# A nanobody against a response regulator receiver protein

The target is a response regulator receiver protein from Nitrospirota, possibly just one domain of it. The site spans an N-terminal helix, a helix near the C-terminus and neighbouring loops.

Target sequence: MINEALLKTLTVLYVEDNDLVKRMLTKFLRRRVGNIYDKSNGKEGLDVYVKHQDEIDVVITGIEMPIMSGKEMIERIFEIDQFQPIIITTACRDEEHTSDKVCKNVIKPINEDDLLESIIYCVEKRVSQEISSNVSLAEHV

Starting nanobody: EVQLVESGGGLVQAGESLRLSCAASGSSSPIFFAGWYRQPPGKQREGVAAILSTDKTSYAESVKGRFAISKANAKNTVYLQMNSLRPEDTAVYYCKVYAPRNRYWGQGTQVTVSS

Folding the sequences together gives this model.
Amino acid sequence: MINEALLKTLTVLYVEDNDLVKRMLTKFLRRRVGNIYDKSNGKEGLDVYVKHQDEIDVVITGIEMPIMSGKEMIERIFEIDQFQPIIITTACRDEEHTSDKVCKNVIKPINEDDLLESIIYCVEKRVSQEISSNVSLAEHV
Amino acid sequence: EVQLVESGGGLVQAGESLRLSCAASGSSSPIFFAGWYRQPPGKQREGVAAILSTDKTSYAESVKGRFAISKANAKNTVYLQMNSLRPEDTAVYYCKVYAPRNRYWGQGTQVTVSS
């Protein structure tokens, strides 16, 4: 079963350029997680990420967006925090619309329960990666 | 706001045991998952152990078989049982828990292991 109490502890950054899709999923996530920032392109997403990096537990993003693509935003985020949990949402399974570097690639249409399970999985996977990597954690004070 | 209070550190001789505690105070929320980290003298902070919401655990290679992480949800407390301590385990130990509103680290507790 999905751990609802755990979800309420999490902050999500959701980046999606399709306004209707964004509004629908944001409405769903806002009822399930503790906090959400929703943005319309990779540049806005990156700006919010930089401002709030210590607060954001997971980034959920599309790929094809105006101004800055999801892939460029993801690369910029990994320059800041190599362990940042990221979930890609995409209609396409190909390499242009997915990434091996992110925690999960979720194919549209999005199953809401699967997305919530992916959020929890990715946040917990980050902790395990921090323990096993032997990498310095000084940036998380 | 959640505040984390680590305790249980101290000075011990090599081969002895200590049990660290990390209590989440100021909140009724349970601890969902947590990690212990340490900062040895003159070195950067490193991961030691984690316990996930499923109770699955993971450990740094240097502590496997000697350390055990656990949690007691009724007490909002995470523990690190440290057995067969070595001088190399000397460090300030920190816990990090996932709880609402962004208090991720405690102040730390000193563990000193003499030979």
């Amino acid at each position: 079963m999905i751990n609802e109490a755990l979800l309420k502890t999490l902050t999500v950054l959701y980046v999606e350029d399709n306004d209707l899709v964004k509004r629908m999923l944001t409405k769903f996530l806002r009822r399930r997680v503790g906090n959400i920032y929703d943005k319309s392109n990779g540049k806005e997403g990156l700006d919010v990420y930089v401002k709030h990096q210590d607060e954001i537990d997971v980034v959920i993003t599309g790929i094809e967006m105006p101004i800055m693509s999801g892939k460029e935003m993801i690369e910029r985020i990994f320059e800041i925090d190599q362990f940042q949990p990221i979930i890609i949402t995409t209609a396409c399974r190909d390499e242009e619309h997915t990434s091996d570097k992110v925690c999960k690639n979720v194919i549209k249409p999005i199953n809401e329960d699967d997305l919530l399970e992916s959020i929890i999985y990715c946040v917990e996977k980050r902790v395990s990666q921090e323990i096993s990597s032997n990498v310095s954690l000084a940036e998380h004070v | 706001e959640v505040q984390l209070v680590e305790s249980g550190g101290g000075l011990v001789q090599a081969g002895e045991s200590l049990r660290l505690s990390c209590a989440a105070s100021g909140s009724s929320s349970p601890i969902f998952f947590a990690g212990w980290y340490r900062q040895p003298p003159g070195k950067q902070r490193e991961g030691v152990a984690a316990i996930l919401s499923t109770d699955k655990t993971s450990y740094a290679e240097s502590v496997k078989g000697r350390f055990a992480i656990s949690k007691a949800n009724a007490k909002n407390t995470v523990y690190l049982q440290m057995n067969s301590l070595r001088p190399e385990d000397t460090a300030v130990y920190y816990c990090k828990v996932y709880a609402p509103r962004n208090r991720y680290w405690g102040q730390g507790t000193q563990v000193t292991v003499s030979s």

Numbering is sequential along each chain rather than by an antibody scheme. All structures and outcomes here come from computation, not experiment. Each trial modifies the baseline, the best design so far, and is compared with it.

## CDR1 and CDR2 on the helices

Trial 1. Predicted binding after F32->H + L52->K: sharply reduced. In the starting binder, F32 rests on target A5, L6 and T9, and L52 on target E124. The variant cannot be placed reliably, so neither its contacts nor the responsible substitution can be identified.

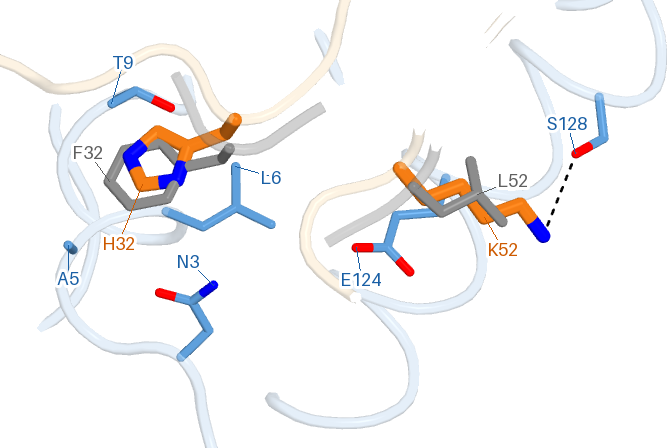
F32->H + L52->K near target L6, T9 and E124, with old side chains gray, new ones orange and target residues blue. Dashes in these pictures mark polar contacts in a single prediction; the description keeps to bonds found in a majority of the models.

Trial 2. The L52->K + N102->K variant is predicted to underperform the baseline. Binder N102 has no lasting contact to lose, yet the pose again becomes uncertain. Suspicion falls on the shared K52, although lysine might seem a natural partner for target E124.

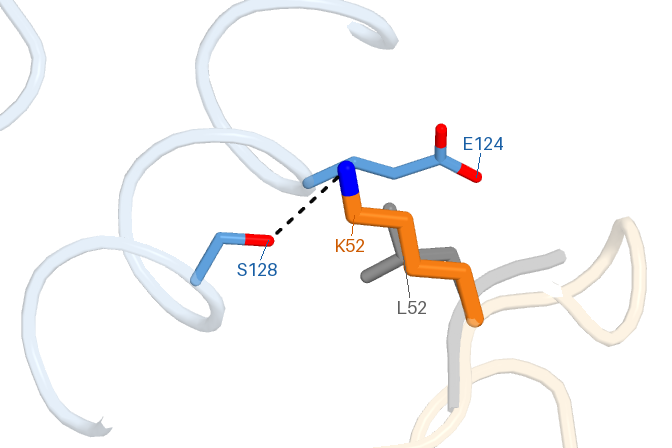
L52->K beside target E124 and S128.

## The edges of CDR2 and CDR3

Trial 3. With S58->V + P100->G, the nanobody is expected to bind more readily. Binder S58 only grazes target S128 and I131, whereas valine packs against both, while G100 gives up most of proline's contact with target T9. The added nonpolar contact may help, but the effects cannot be separated. This becomes the baseline.

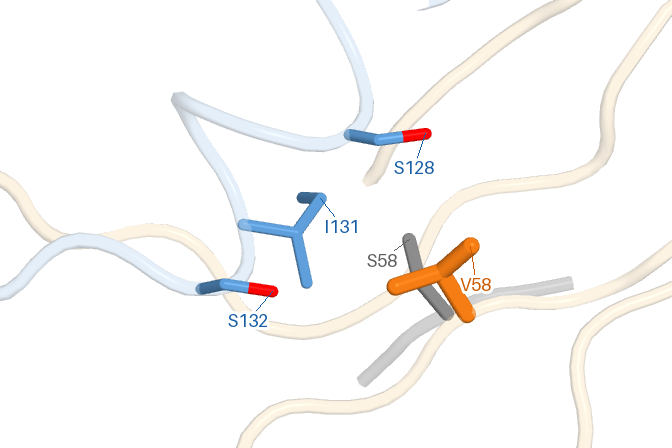
S58->V beside target S128, I131 and S132.

## Side chains facing the helices and loops

Trial 4 examines F32->Q + S53->T. Modelled binding is diminished. Binder Q32 hydrogen-bonds to the backbone of target L6 but loses phenylalanine's contacts with N3 and T9. Binder T53 keeps serine's hydrogen bonds to target E124 and also touches L6, while binder F33 loses E124. The baseline stands.

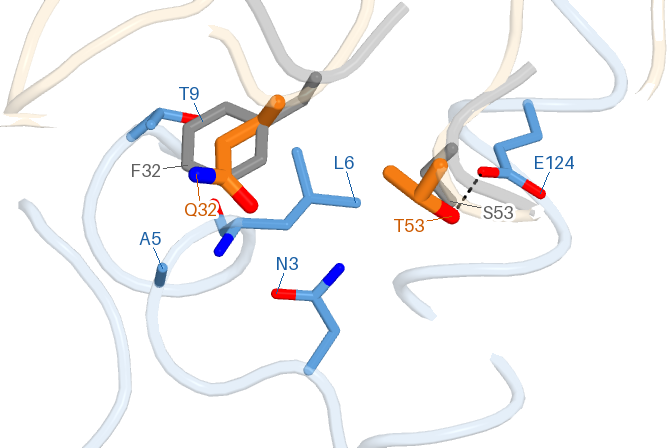
F32->Q + S53->T among target N3, L6, T9 and E124.

Trial 5. The prediction is that Y98->L + R103->T weakens binding. Neither tyrosine nor leucine at binder position 98 holds a steady contact here. Binder R103, however, forms a salt bridge with target D57 that short, neutral threonine cannot replace, a plausible source of the loss.

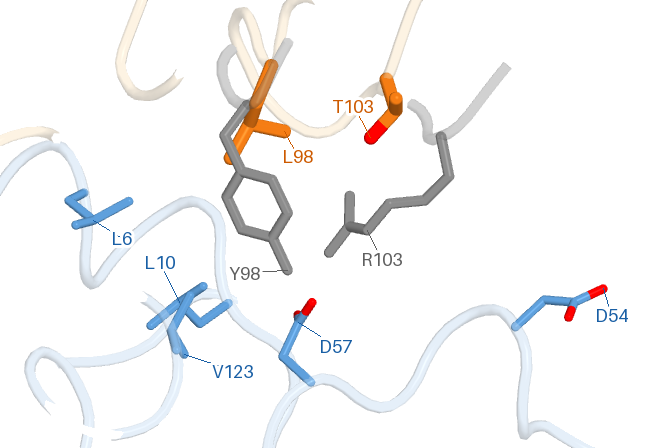
Y98->L + R103->T with target L10, D54, D57 and V123.

Trial 6. Predicted binding after L52->R: greatly reduced. Arginine still touches target E124 and hydrogen-bonds to S128, but loses leucine's packing on V127. Together with the lysine variants, this suggests that binder position 52 tolerates long, positive side chains poorly, perhaps because target K125 is nearby.

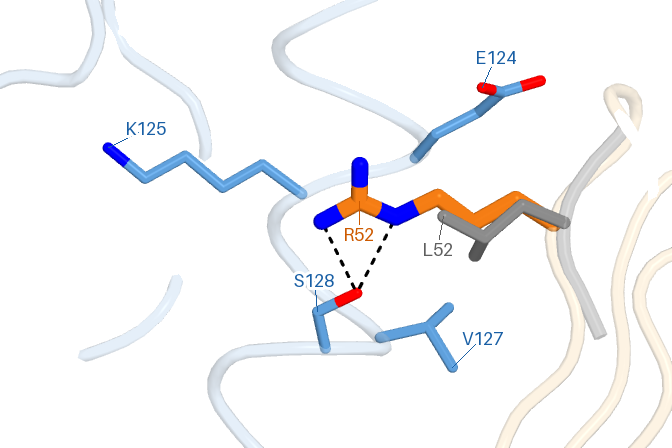
L52->R beside target E124, K125, V127 and S128.

Trial 7. The F32->Q variant is predicted to outperform the baseline, and replaces it. Glutamine keeps the packing on target A5 and L6 and adds a hydrogen bond to N3, which phenylalanine's ring cannot make. Binder Y98 now reaches target T9, and binder R103 bonds to the backbone of target D54. By comparison, the loss in trial 4 points to S53->T, at least alongside Q32.

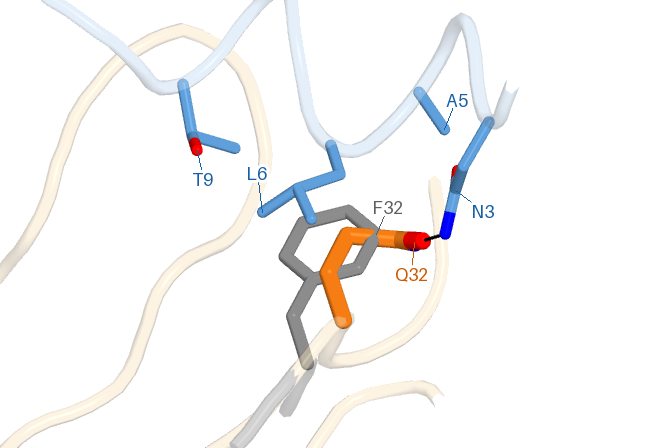
F32->Q beside target N3, A5, L6 and T9.

Trial 8. With F33->W, the nanobody is expected to bind far less readily. Binder F33 sits against target L6, V123, E124 and V127, but tryptophan retains only V127. Binder S53 also loses its backbone hydrogen bond to target E124. The larger ring probably does not fit between the helices.

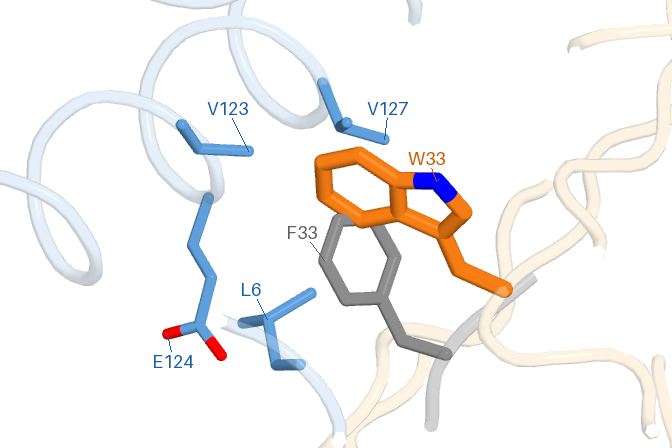
F33->W among target L6, V123, E124 and V127.

## CDR3 and the flanking contacts

Trial 9 examines A99->G + R101->G. Modelled binding is diminished. Binder position 99 only brushes target T9 either way, but removing R101 costs a hydrogen bond to the backbone of target G34. The salt bridge from binder K96 to target E130 also disappears. Extra glycines may leave the loop too flexible to hold its contacts.

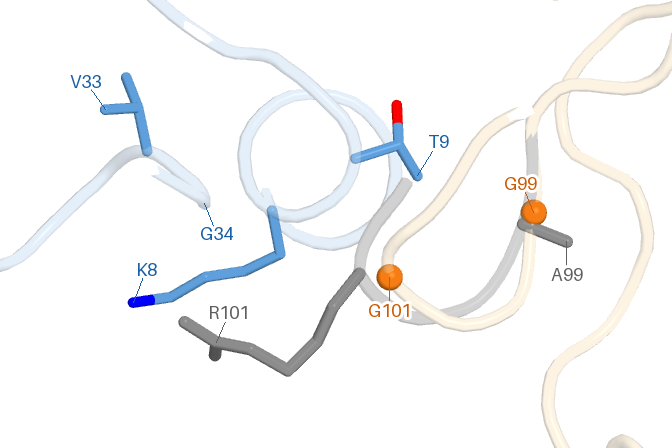
A99->G + R101->G near target K8, T9 and G34.

Trial 10. The prediction is that V58->I + N102->G strengthens binding, and both carry forward. Binder I58 covers target S128 and I131 as valine does, while position 102 stays marginal to the interface. Hydrogen bonds appear from binder Q44 to target S136 and from binder R101 to target N35. The gain may therefore be indirect, and neither substitution can claim it alone.

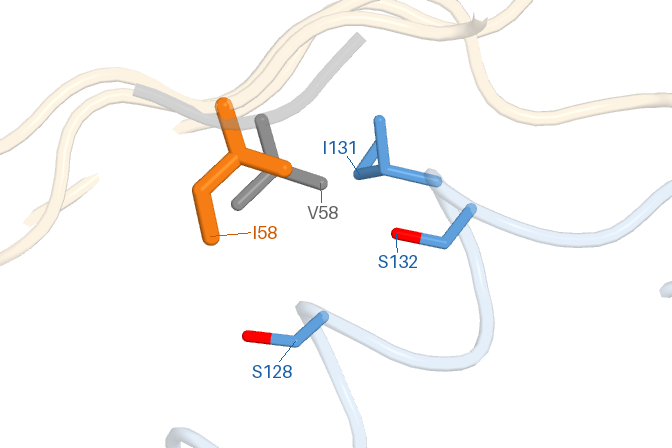
V58->I beside target S128, I131 and S132.

Trial 11. Predicted binding after Q32->Y + G100->Y: sharply reduced. Binder Y32 keeps target A5 and T9 but loses L6, while binder Y100 leans on target K8. New backbone hydrogen bonds from CDR3 to target K8 and T9 do not compensate. The bulky rings may shift the loops away from a better fit.

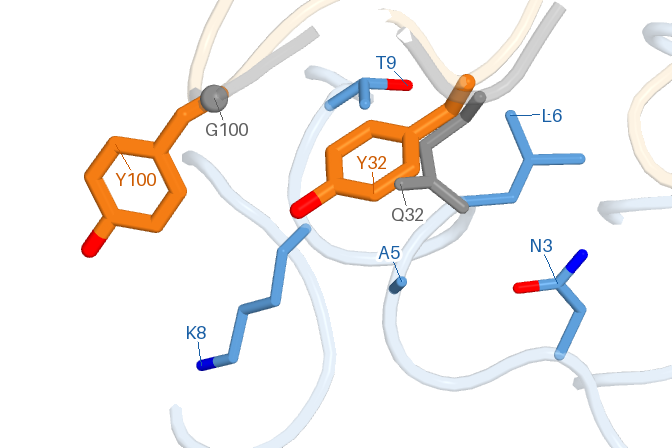
Q32->Y + G100->Y near target A5, L6, K8 and T9.

## Around target E124 and I131

Trial 12. The A50->Y + S53->R variant is predicted to fall far short of the baseline. Binder A50 packs on target I131, and binder S53 hydrogen-bonds to target E124. With much larger side chains at both positions, no dependable pose emerges. Crowding is a reasonable but unconfirmed explanation.

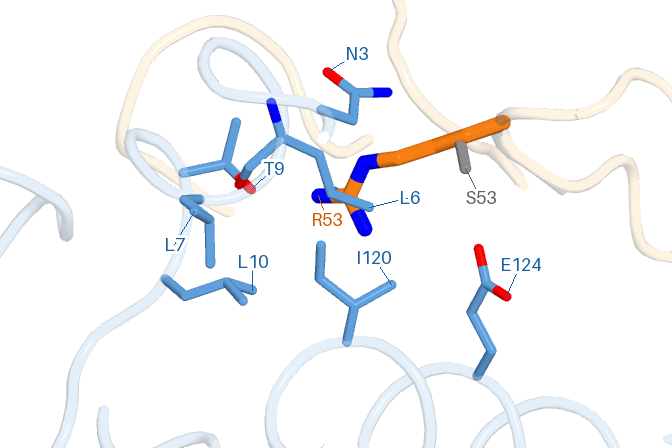
S53->R, with the variant laid onto the earlier design's pose, near target N3, L6, I120 and E124.

Trial 13. With F33->I + S53->N, the nanobody is expected to bind more readily, giving a new baseline. Binder I33 loses target V123 but keeps L6, E124 and V127. Binder N53, whose amide can both donate and accept hydrogen bonds, links target N3 and E124 and packs on L6. Binder L52 and Y98 gain contact with target V127. The smaller isoleucine may make room for its neighbours, though neither substitution is tested alone.

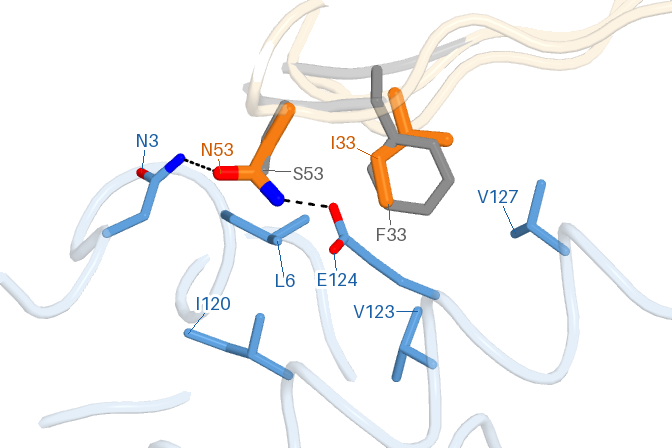
F33->I + S53->N among target N3, L6, E124 and V127.

Trial 14 examines I58->A + Y59->F. Modelled binding is essentially unaffected, so the baseline stays. Binder A58 loses target S128 but still packs on I131, which binder position 59 hardly reaches with either ring. A large side chain at 58 thus seems unnecessary.

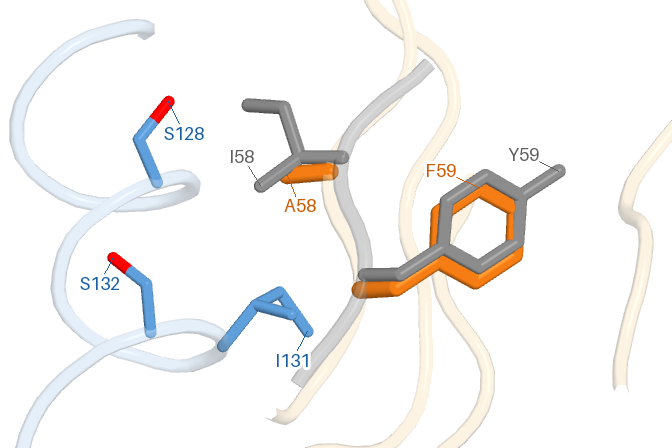
I58->A + Y59->F beside target S128, I131 and S132.

Trial 15. The prediction is that L52->A + G102->T weakens binding. Binder A52 is too short to keep leucine's contacts with target E124 and V127, and binder N53 loses target N3 and L6. Binder T102, like glycine, only skims target K8 and T9, but could still alter the loop's shape.

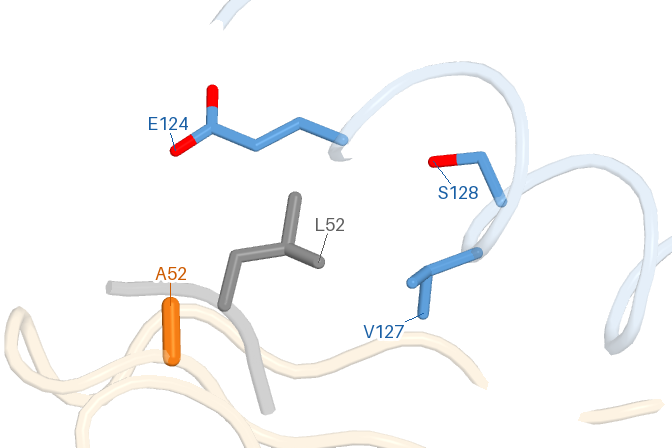
L52->A beside target E124, V127 and S128.

Trial 16. Predicted binding after L52->N: about unchanged, and leucine is retained. Asparagine loses target V127 and only grazes E124, while binder Y98 gains target L6. Leucine's packing therefore seems dispensable, and its loss alone may not explain trial 15.

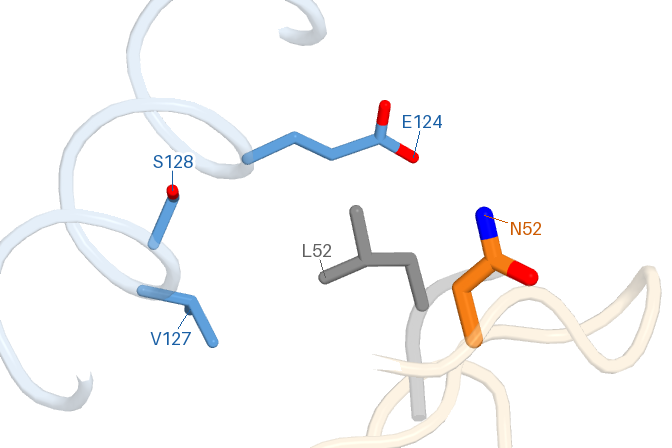
L52->N beside target E124, V127 and S128.

## The complete interface

The best design comes from trial 13 and carries F32->Q + F33->I + S53->N + S58->I + P100->G + N102->G relative to the start. It is predicted to bind far better than the starting nanobody, with a confidently modelled interface.

Final nanobody: EVQLVESGGGLVQAGESLRLSCAASGSSSPIQIAGWYRQPPGKQREGVAAILNTDKTIYAESVKGRFAISKANAKNTVYLQMNSLRPEDTAVYYCKVYAGRGRYWGQGTQVTVSS

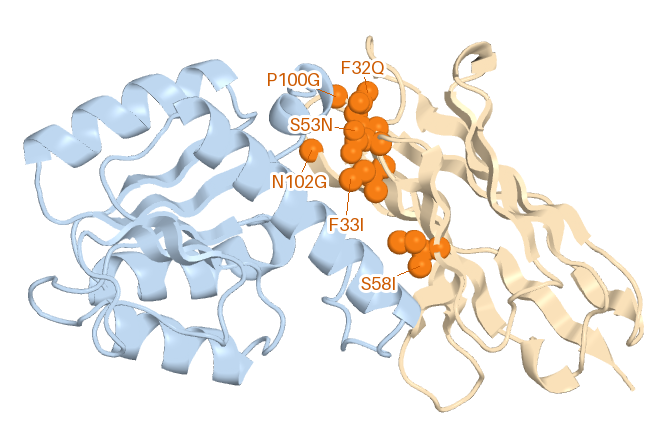
The whole final complex, with the target pale blue, the binder pale orange and side chains that differ from the start as orange spheres.

## What this target wants from a binder

The predictions favor a moderately sized hydrophobic residue at binder position 33, against target L6 and V127, flanked by amides at 32 and 53 that hydrogen-bond to target N3 and E124. Binder Y98 adds packing on target T9, L10, V123 and V127. Over target I131, the favored design has alanine at binder position 50 and a nonpolar residue at 58, where size seems to matter little.

The predictions also favor keeping binder R101 and R103, which reach target G34, D54 and D57, with glycines at 100 and 102. Binder K96 and Y37 hold target E130, and framework R45 and W105 rest on target L137 and H140, though none of these binder residues is varied.

Binder position 52 suits a neutral, medium-sized residue such as leucine or asparagine. The models argue against arginine or lysine there, tryptophan at 33 and threonine at 53. Tyrosines at 32 and 100, and large side chains at 50 and 53, are also disfavored, although they are tested only in pairs.